Reshaping a minibinder against a bacterial imine deaminase

The surface covered by this 67-residue minibinder was a stretch of loops and an adjoining helix on a bacterial reactive intermediate/imine deaminase. Every effect on binding described here, like every structure, was predicted by computer rather than measured.

Target sequence: MSMEEIATTAAPAAIGPYSQGIRAGEFVFFSGQIPLTPDGEVVTGAIEVQTRQVMQNMRAVLEAAGLTTSDVVKTTIYLTDLDDFATVNDVYAGYFDEPAPARACVEVAGLPKGVSIEIEWIAWSGRQK

Starting binder: RLRPTDEPVELPEPADWFGYDVVAFRVNAETGYILLYLEDADGNPAITSPDELSDETYDALVAANEQ

Co-folded model of the target and the binder:
């Protein structure tokens, strides 16, 4: 089994020793996304605005892999404040059809660039024909 | 199609983005991505780079770009 790098300029560039995504067999593993614009600017504002940018970044790297949010099987949501979860959940829900991916959500002490949210996910391409 | 801008372009009247007022925007000359300057109902600022805009909001940006 070989690995294939997933990369796009439609999501924040990989600044550092990582890939935006790696395909290994039928699974694609994606780096966590924080609220950055594709040009690398930190999104400011309430958690709703930050979450929308993260979900847009998710769609962009999925598209580069030839996938959609319907191919996502697992997400992990990292928040600096779990009181934000209800708002995050409302935005997040709009991106997935049934069945929704498996999910974890946890509170962390901090995230890169001082943002409030990061999401990472795994996709499965076995449905692609 | 929006023309690239070096400085934010203010809208004469706010447009909408998910219930936020779009008060200004910028278009990156190298990438073409749009940066929106937003205000919530309380006047708190935010910024975002949307991957899709309603036709109505896009047309408002074009009109402001042409001023």
């Amino acid at each position: 089994m070989s690995m294939e790098e997933i990369a796009t300029t439609a999501a924040p560039a990989a600044i550092g020793p990582y890939s935006q995504g790696i395909r290994a067999g039928e699974f694609v593993f994606f780096s966590g996304q924080i609220p950055l614009t594709p040009d690398g600017e930190v999104v400011t504002g309430a958690i709703e605005v930050q979450t929308r940018q993260v979900m847009q970044n998710m769609r962009a790297v999925l598209e580069a892999a030839g996938l959609t949010t319907s191919d996502v099987v697992k997400t992990t949501i990292y928040l600096t404040d779990l009181d934000d979860f209800a708002t995050v959940n409302d935005v997040y829900a709009g991106y997935f059809d049934e069945p929704a991916p498996a999910r974890a959500c946890v509170e962390v002490a901090g995230l890169p660039k001082g943002v409030s949210i990061e999401i990472e996910w795994i996709a499965w391409s076995g449905r692609q024909k | 199609r929006l023309r690239p801008t070096d400085e934010p372009v203010e809208l004469p009247e706010p447009a909408d983005w998910f219930g936020y007022d779009v008060v200004a925007f910028r278009v990156n000359a190298e990438t073409g991505y749009i940066l929106l300057y937003l205000e919530d109902a309380d006047g708190n600022p935010a910024i975002t780079s949307p991957d899709e805009l309603s036709d109505e909001t896009y047309d408002a940006l074009v009109a402001a770009n042409e001023q």

The target's loops presented the acidic Asp39 and Glu41, while its helix presented Val49 among the long polar side chains of Glu48, Arg52, Gln53, Gln56 and Arg59. Each trial made substitutions in the working design, meaning the best binder so far.

Trial 1 put arginine in place of Tyr33, which lay against the target's Ala10, Pro38 and Asp39, and phenylalanine in place of Ala46, which grazed its Thr44, Gly45 and Val49. This binder was predicted to bind more weakly than the starting design. Arg33 formed a salt bridge with target Asp39 and Phe46 leaned on Gly45 and Val49, but the binder's Asn28 and Thr31 lost contacts with Asp39. That may have been a poor exchange, though neither substitution was tested alone.

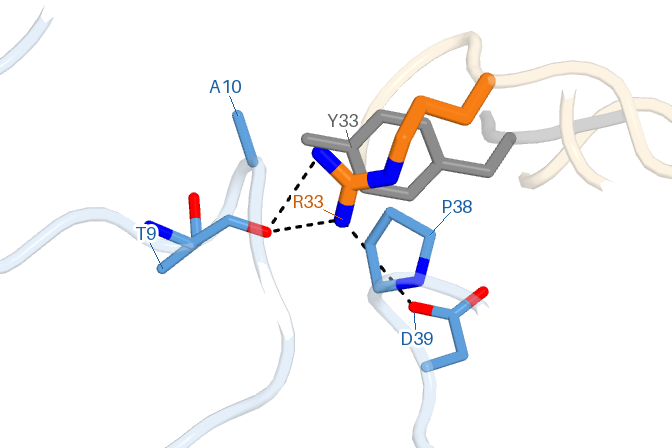
Arginine (orange) in place of Tyr33 (gray), with target Thr9, Ala10, Pro38 and Asp39 in blue. Dashes in these pictures mark polar contacts in a single prediction; only those that persist from model to model count as bonds in the text.

Trial 2 put serine in place of Asn28, a hydrogen-bond partner of target Asp39, and leucine in place of Ala46, near target Val49. Together they greatly loosened the modelled grip. No reliable binding position emerged. Serine may have been too short, or leucine too bulky.

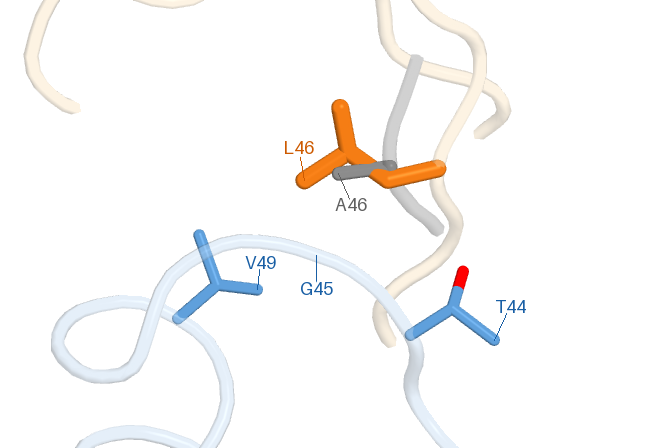
Leucine in place of Ala46, with target Thr44, Gly45 and Val49.

Trial 3 put phenylalanine in place of Tyr20, which hydrogen-bonded to target Glu48 and touched Val49, and isoleucine in place of Thr48, which hydrogen-bonded to target Gln53. The variant showed a gain in predicted affinity and became the working design. Phe20 rested on the target's Glu48 and Val49, and Ile48 on its Val49, Arg52 and Gln53. The binder's Leu38 and Ala46 also closed onto Val49, while Trp17 left it. Nonpolar packing apparently outweighed the lost hydrogen bonds, though each substitution's share was unclear.

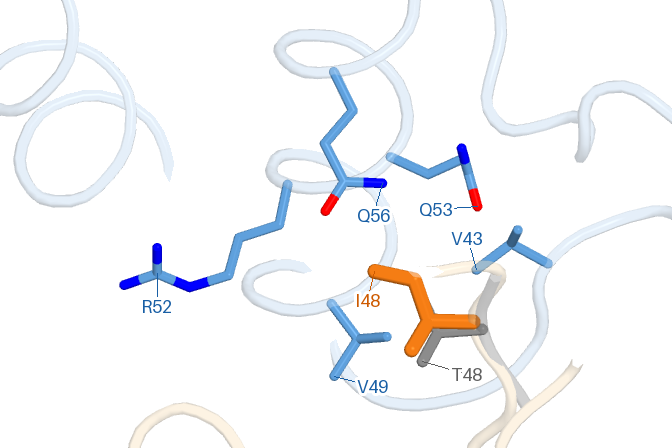
Isoleucine in place of Thr48, with target Val49, Arg52 and Gln53.

Trial 4 put glutamine in place of Arg26, which formed a salt bridge with target Glu41, and alanine in place of Leu35, which brushed target Thr37 and Glu41. Computed affinity diminished sharply. Neither new residue kept a steady hold on the target, so the cost could have come from the lost charge, the lost bulk or both.

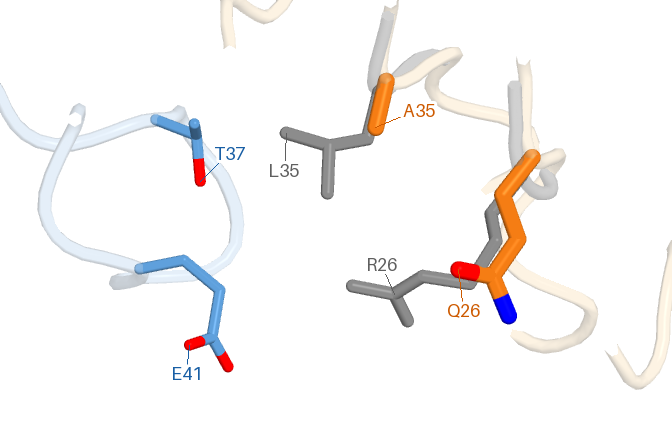
Glutamine in place of Arg26 and alanine in place of Leu35, with target Thr37 and Glu41.

Trial 5 put isoleucine in place of both Phe18 and Ser49, each in a loop. Phe18 had rested on target Arg52, while Ser49 touched target Thr37 and hydrogen-bonded through its backbone to Gln53 and Gln56. Against the working design, predicted binding was far weaker. The complex was too uncertain for contacts to explain why.

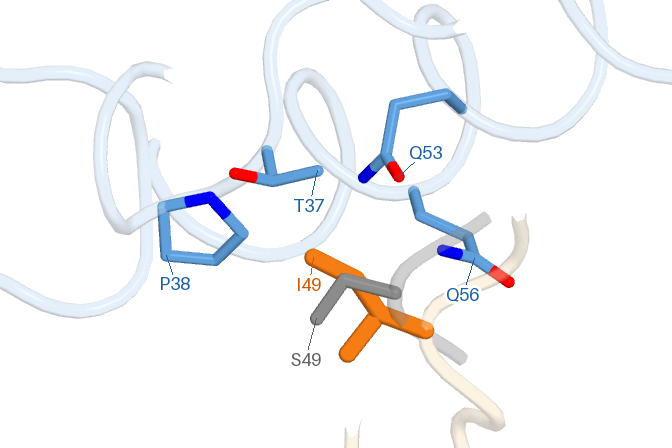
Isoleucine in place of Ser49, laid onto the working design's pose, with target Thr37, Pro38, Gln53 and Gln56.

Trial 6 put asparagine in place of Leu35, on the third strand at the fringe of target Thr37 and Glu41. This binder was expected to bind more weakly. Asn35 gained a hydrogen bond to Glu41, but the binder's Ile47 and Ile48 slipped off target Val43 and Arg52, respectively. Leucine may have mattered mainly as support for its neighbors.

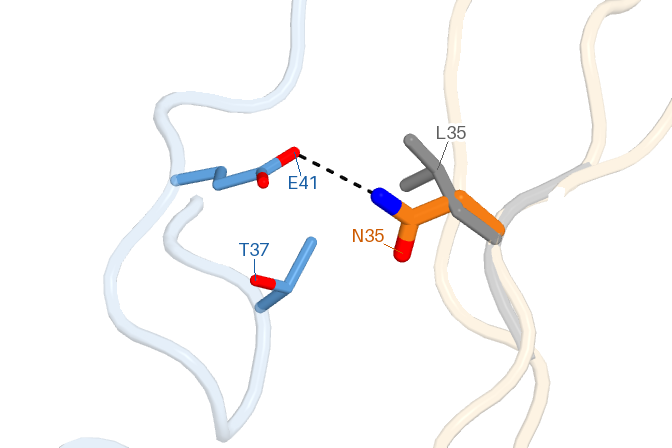
Asparagine in place of Leu35, with target Thr37 and Glu41.

Trial 7 put phenylalanine in place of Tyr33, which in the working design also hydrogen-bonded to the backbone of target Thr9, and valine in place of Ile47, which touched target Val43 and paired backbones with Thr44. The modelled grip stayed about the same, and neither was adopted. Phe33 lost the hydrogen bond but still covered target Ala10, Pro38 and Asp39, and Val47 kept isoleucine's contacts. The missing hydroxyl and methyl groups seemed dispensable, at least together.

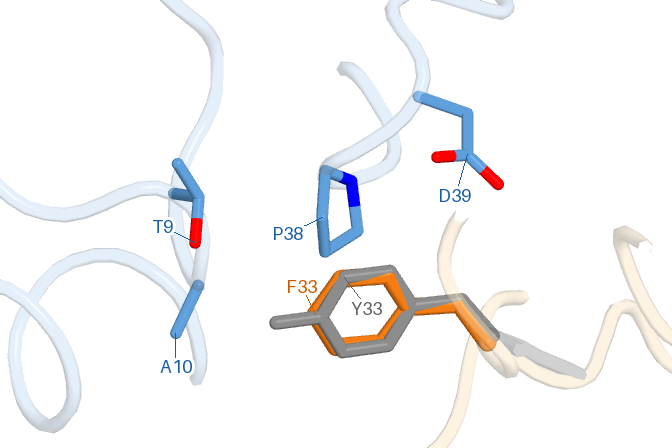
Phenylalanine in place of Tyr33, with target Thr9, Ala10, Pro38 and Asp39.

Trial 8 put isoleucine in place of Ala46, which sat on the binder's fourth strand against target Val49. The result was a loss in predicted affinity. Ile46 reached nothing new, and the binder's Ile48 lost its contact with target Arg52, suggesting that the extra bulk nudged the strand out of position.

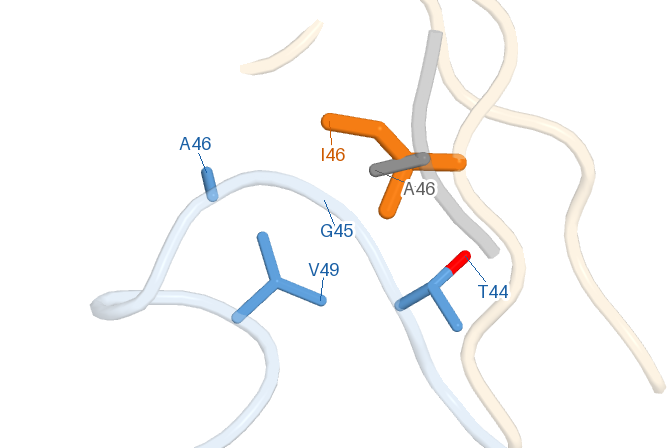
Isoleucine in place of binder Ala46, with the target's Thr44, Gly45, Ala46 and Val49.

Trial 9 put histidine in place of Arg26, the salt-bridge partner of target Glu41. Computed affinity was roughly retained, and the working design kept arginine. His26 made no lasting contact with the target, so the salt bridge probably contributed little, as is common when water competes for the charges. This cast suspicion on Ala35 in trial 4.

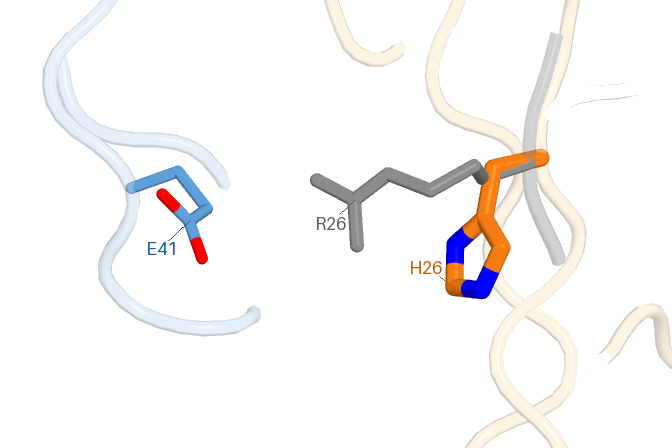
Histidine in place of Arg26, with target Glu41.

Trial 10 put alanine in place of Ile48, which nestled against target Val49, Arg52 and Gln53. Compared with the working design, modelled binding was weaker. Alanine only skimmed the surface, which suggested that this position needed enough nonpolar bulk to reach the helix.

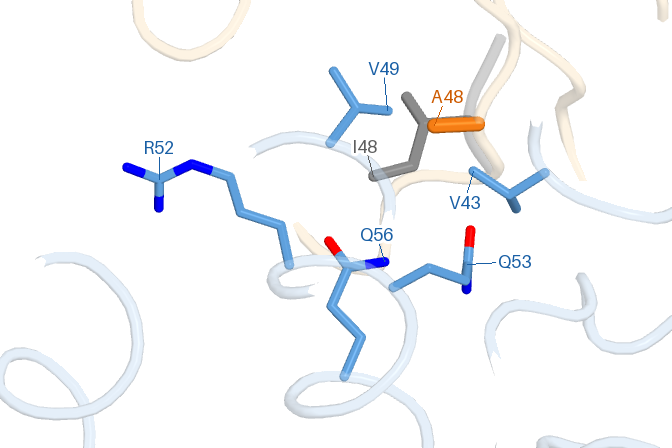
Alanine in place of Ile48, with target Val43, Val49, Arg52 and Gln53.

Trial 11 put leucine in place of both Phe20, which covered target Glu48 and Val49, and Ile47, which met target Val43 and Thr44. This binder was predicted to bind far more weakly, and could not be placed with confidence. Losing the flat ring may have hurt, as may losing the branch near the backbone that suits isoleucine and valine to strands.

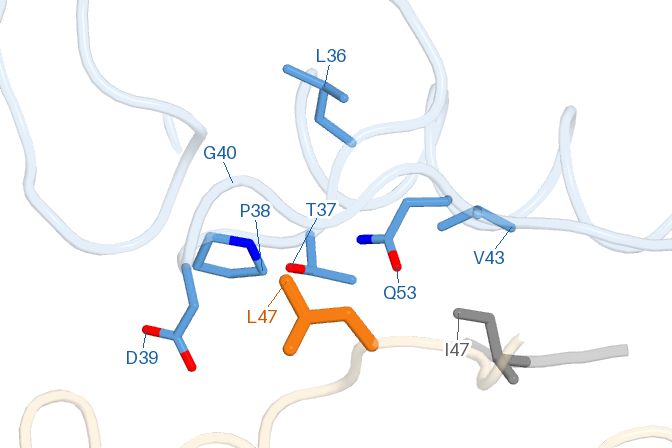
Leucine in place of Ile47, laid onto the working design's pose, with target Thr37, Val43 and Gln53.

Trial 12 put phenylalanine in place of Leu35, with its light touch on target Thr37 and Glu41. The substitution loosened the computed grip severely. The ring reached target Thr37 and Asp39, but the binder's Asn28 and Tyr33 lost their packing against Asp39, and Ile47 came away from target Val43. As with asparagine, a local gain seemed to unsettle the surroundings.

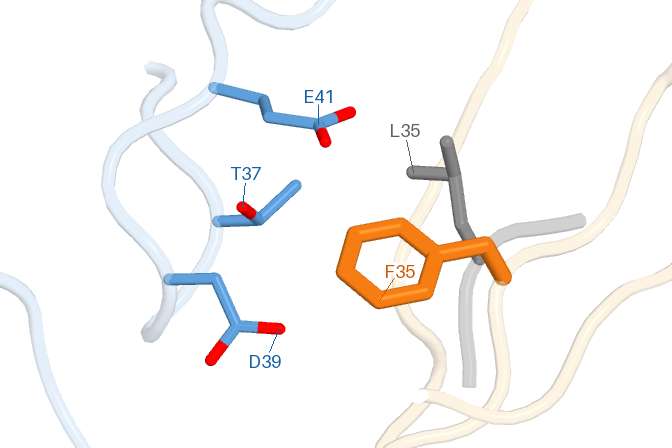
Phenylalanine in place of Leu35, with target Thr37, Asp39 and Glu41.

Trial 13 put isoleucine in place of Phe18, beside target Arg52, and threonine back in place of Ile48, beside target Val49, Arg52 and Gln53. The variant suffered a large loss in predicted affinity. There was no trustworthy complex to inspect, but both substitutions plausibly removed cover from the helix around Arg52.

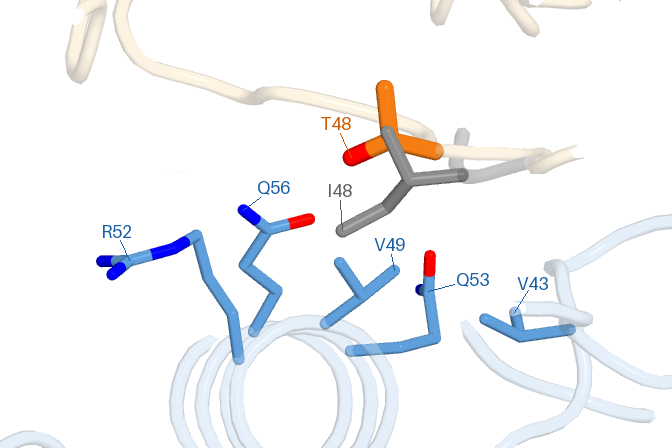
Threonine in place of Ile48, with target Val49, Arg52 and Gln53.

Trial 14 put asparagine in place of Asp51, a loop residue that contacted target Gln56 and formed a salt bridge with Arg59. Expected affinity diminished. Asn51 kept the Gln56 contacts but lost the bridge. Because the two side chains are so alike in shape, charge was the likely difference.

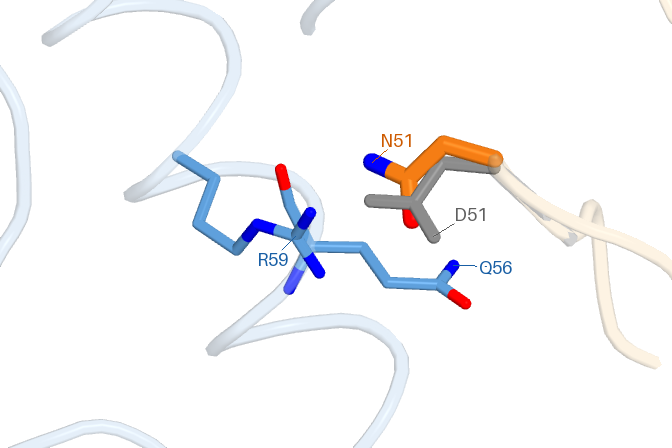
Asparagine in place of Asp51, with target Gln56 and Arg59.

Trial 15 put tyrosine in place of the same Asp51, next to target Gln56 and Arg59. Relative to the working design, predicted binding was weaker. Tyrosine spread across the target's Gln56, Arg59 and Ala60 and hydrogen-bonded to its Glu63, yet the broader contact apparently could not replace the charge pair.

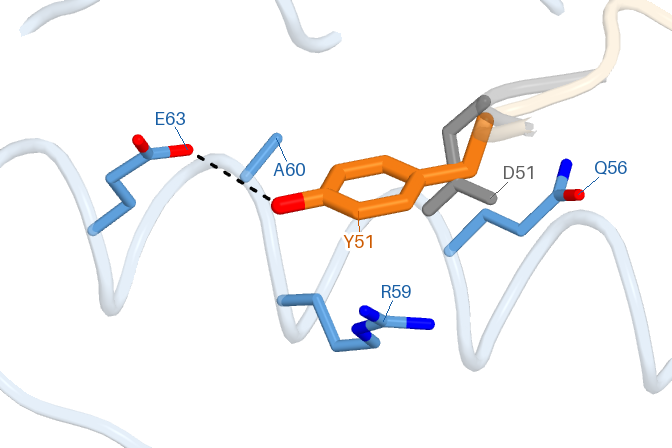
Tyrosine in place of Asp51, with target Gln56, Arg59, Ala60 and Glu63.

Trial 16 put leucine in place of Ala46, against target Val49, and valine in place of Ser49, against target Thr37, Gln53 and Gln56. This binder was computed to bind far more weakly. Its position on the target was unresolved, although crowding at either small residue would fit the earlier trials.

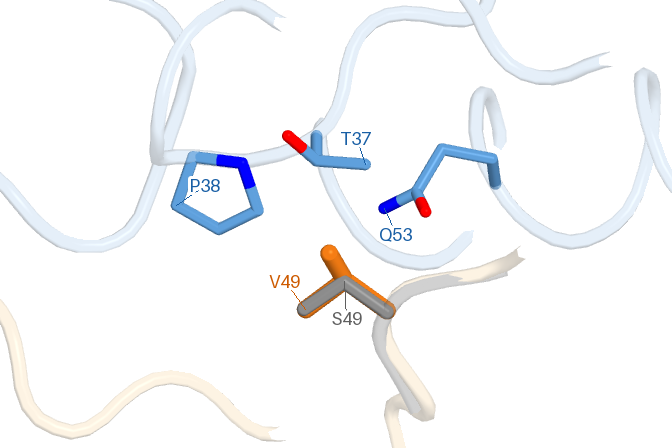
Valine in place of Ser49, laid onto the working design's pose, with target Thr37, Pro38 and Gln53.

Trial 17 put glycine in place of Ala46, removing the side chain beside target Val49. This improved the modelled grip and was carried forward. Gly46 itself only grazed target Thr44 and Gly45. In the resulting complex, however, the binder's Ile47 regained a hydrogen bond to Thr44 lost in trial 3, Phe20 reached the target's own Ala46, and Glu52 paired with target Arg59. Removing a methyl group may have let the strand settle closer.

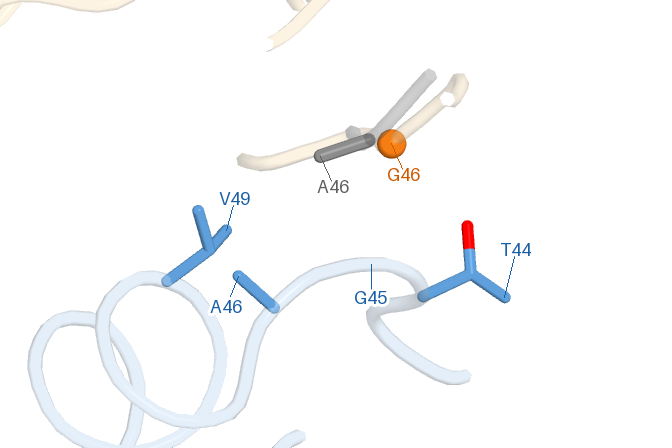
Glycine in place of binder Ala46, with the target's Thr44, Gly45, Ala46 and Val49.

The best design overall had phenylalanine in place of Tyr20, glycine in place of Ala46 and isoleucine in place of Thr48. It was predicted to bind far better than the start, with a confidently modelled interface.

Final binder: RLRPTDEPVELPEPADWFGFDVVAFRVNAETGYILLYLEDADGNPGIISPDELSDETYDALVAANEQ

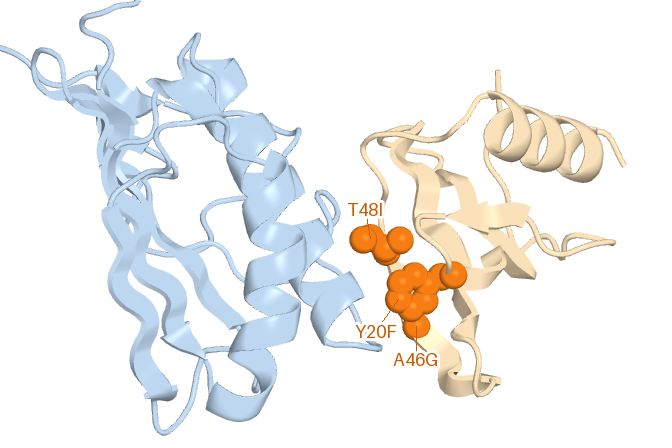
The whole final complex, with the target pale blue, the binder pale orange and the side chains that differ from the start as orange spheres.

The predictions favored a close, nonpolar fit around the target's Val49 and Arg52, with phenylalanine at binder position 20, isoleucine at 48 and glycine at 46. They accepted isoleucine or valine at 47, whose backbone paired with target Thr44. Binder Phe18 and Ser49 looked worth keeping, although they were only replaced alongside other residues.

Farther out, they favored a negative charge at binder position 51 facing target Arg59, leucine at 35 despite its slight contact, and probably an aromatic ring at 33 over target Pro38 and Asp39. The salt bridge from binder Arg26 appeared optional. What they counselled against was adding bulk at 46, shrinking 48, neutralizing 51, or gaining a contact at 35 at the expense of the packing around it.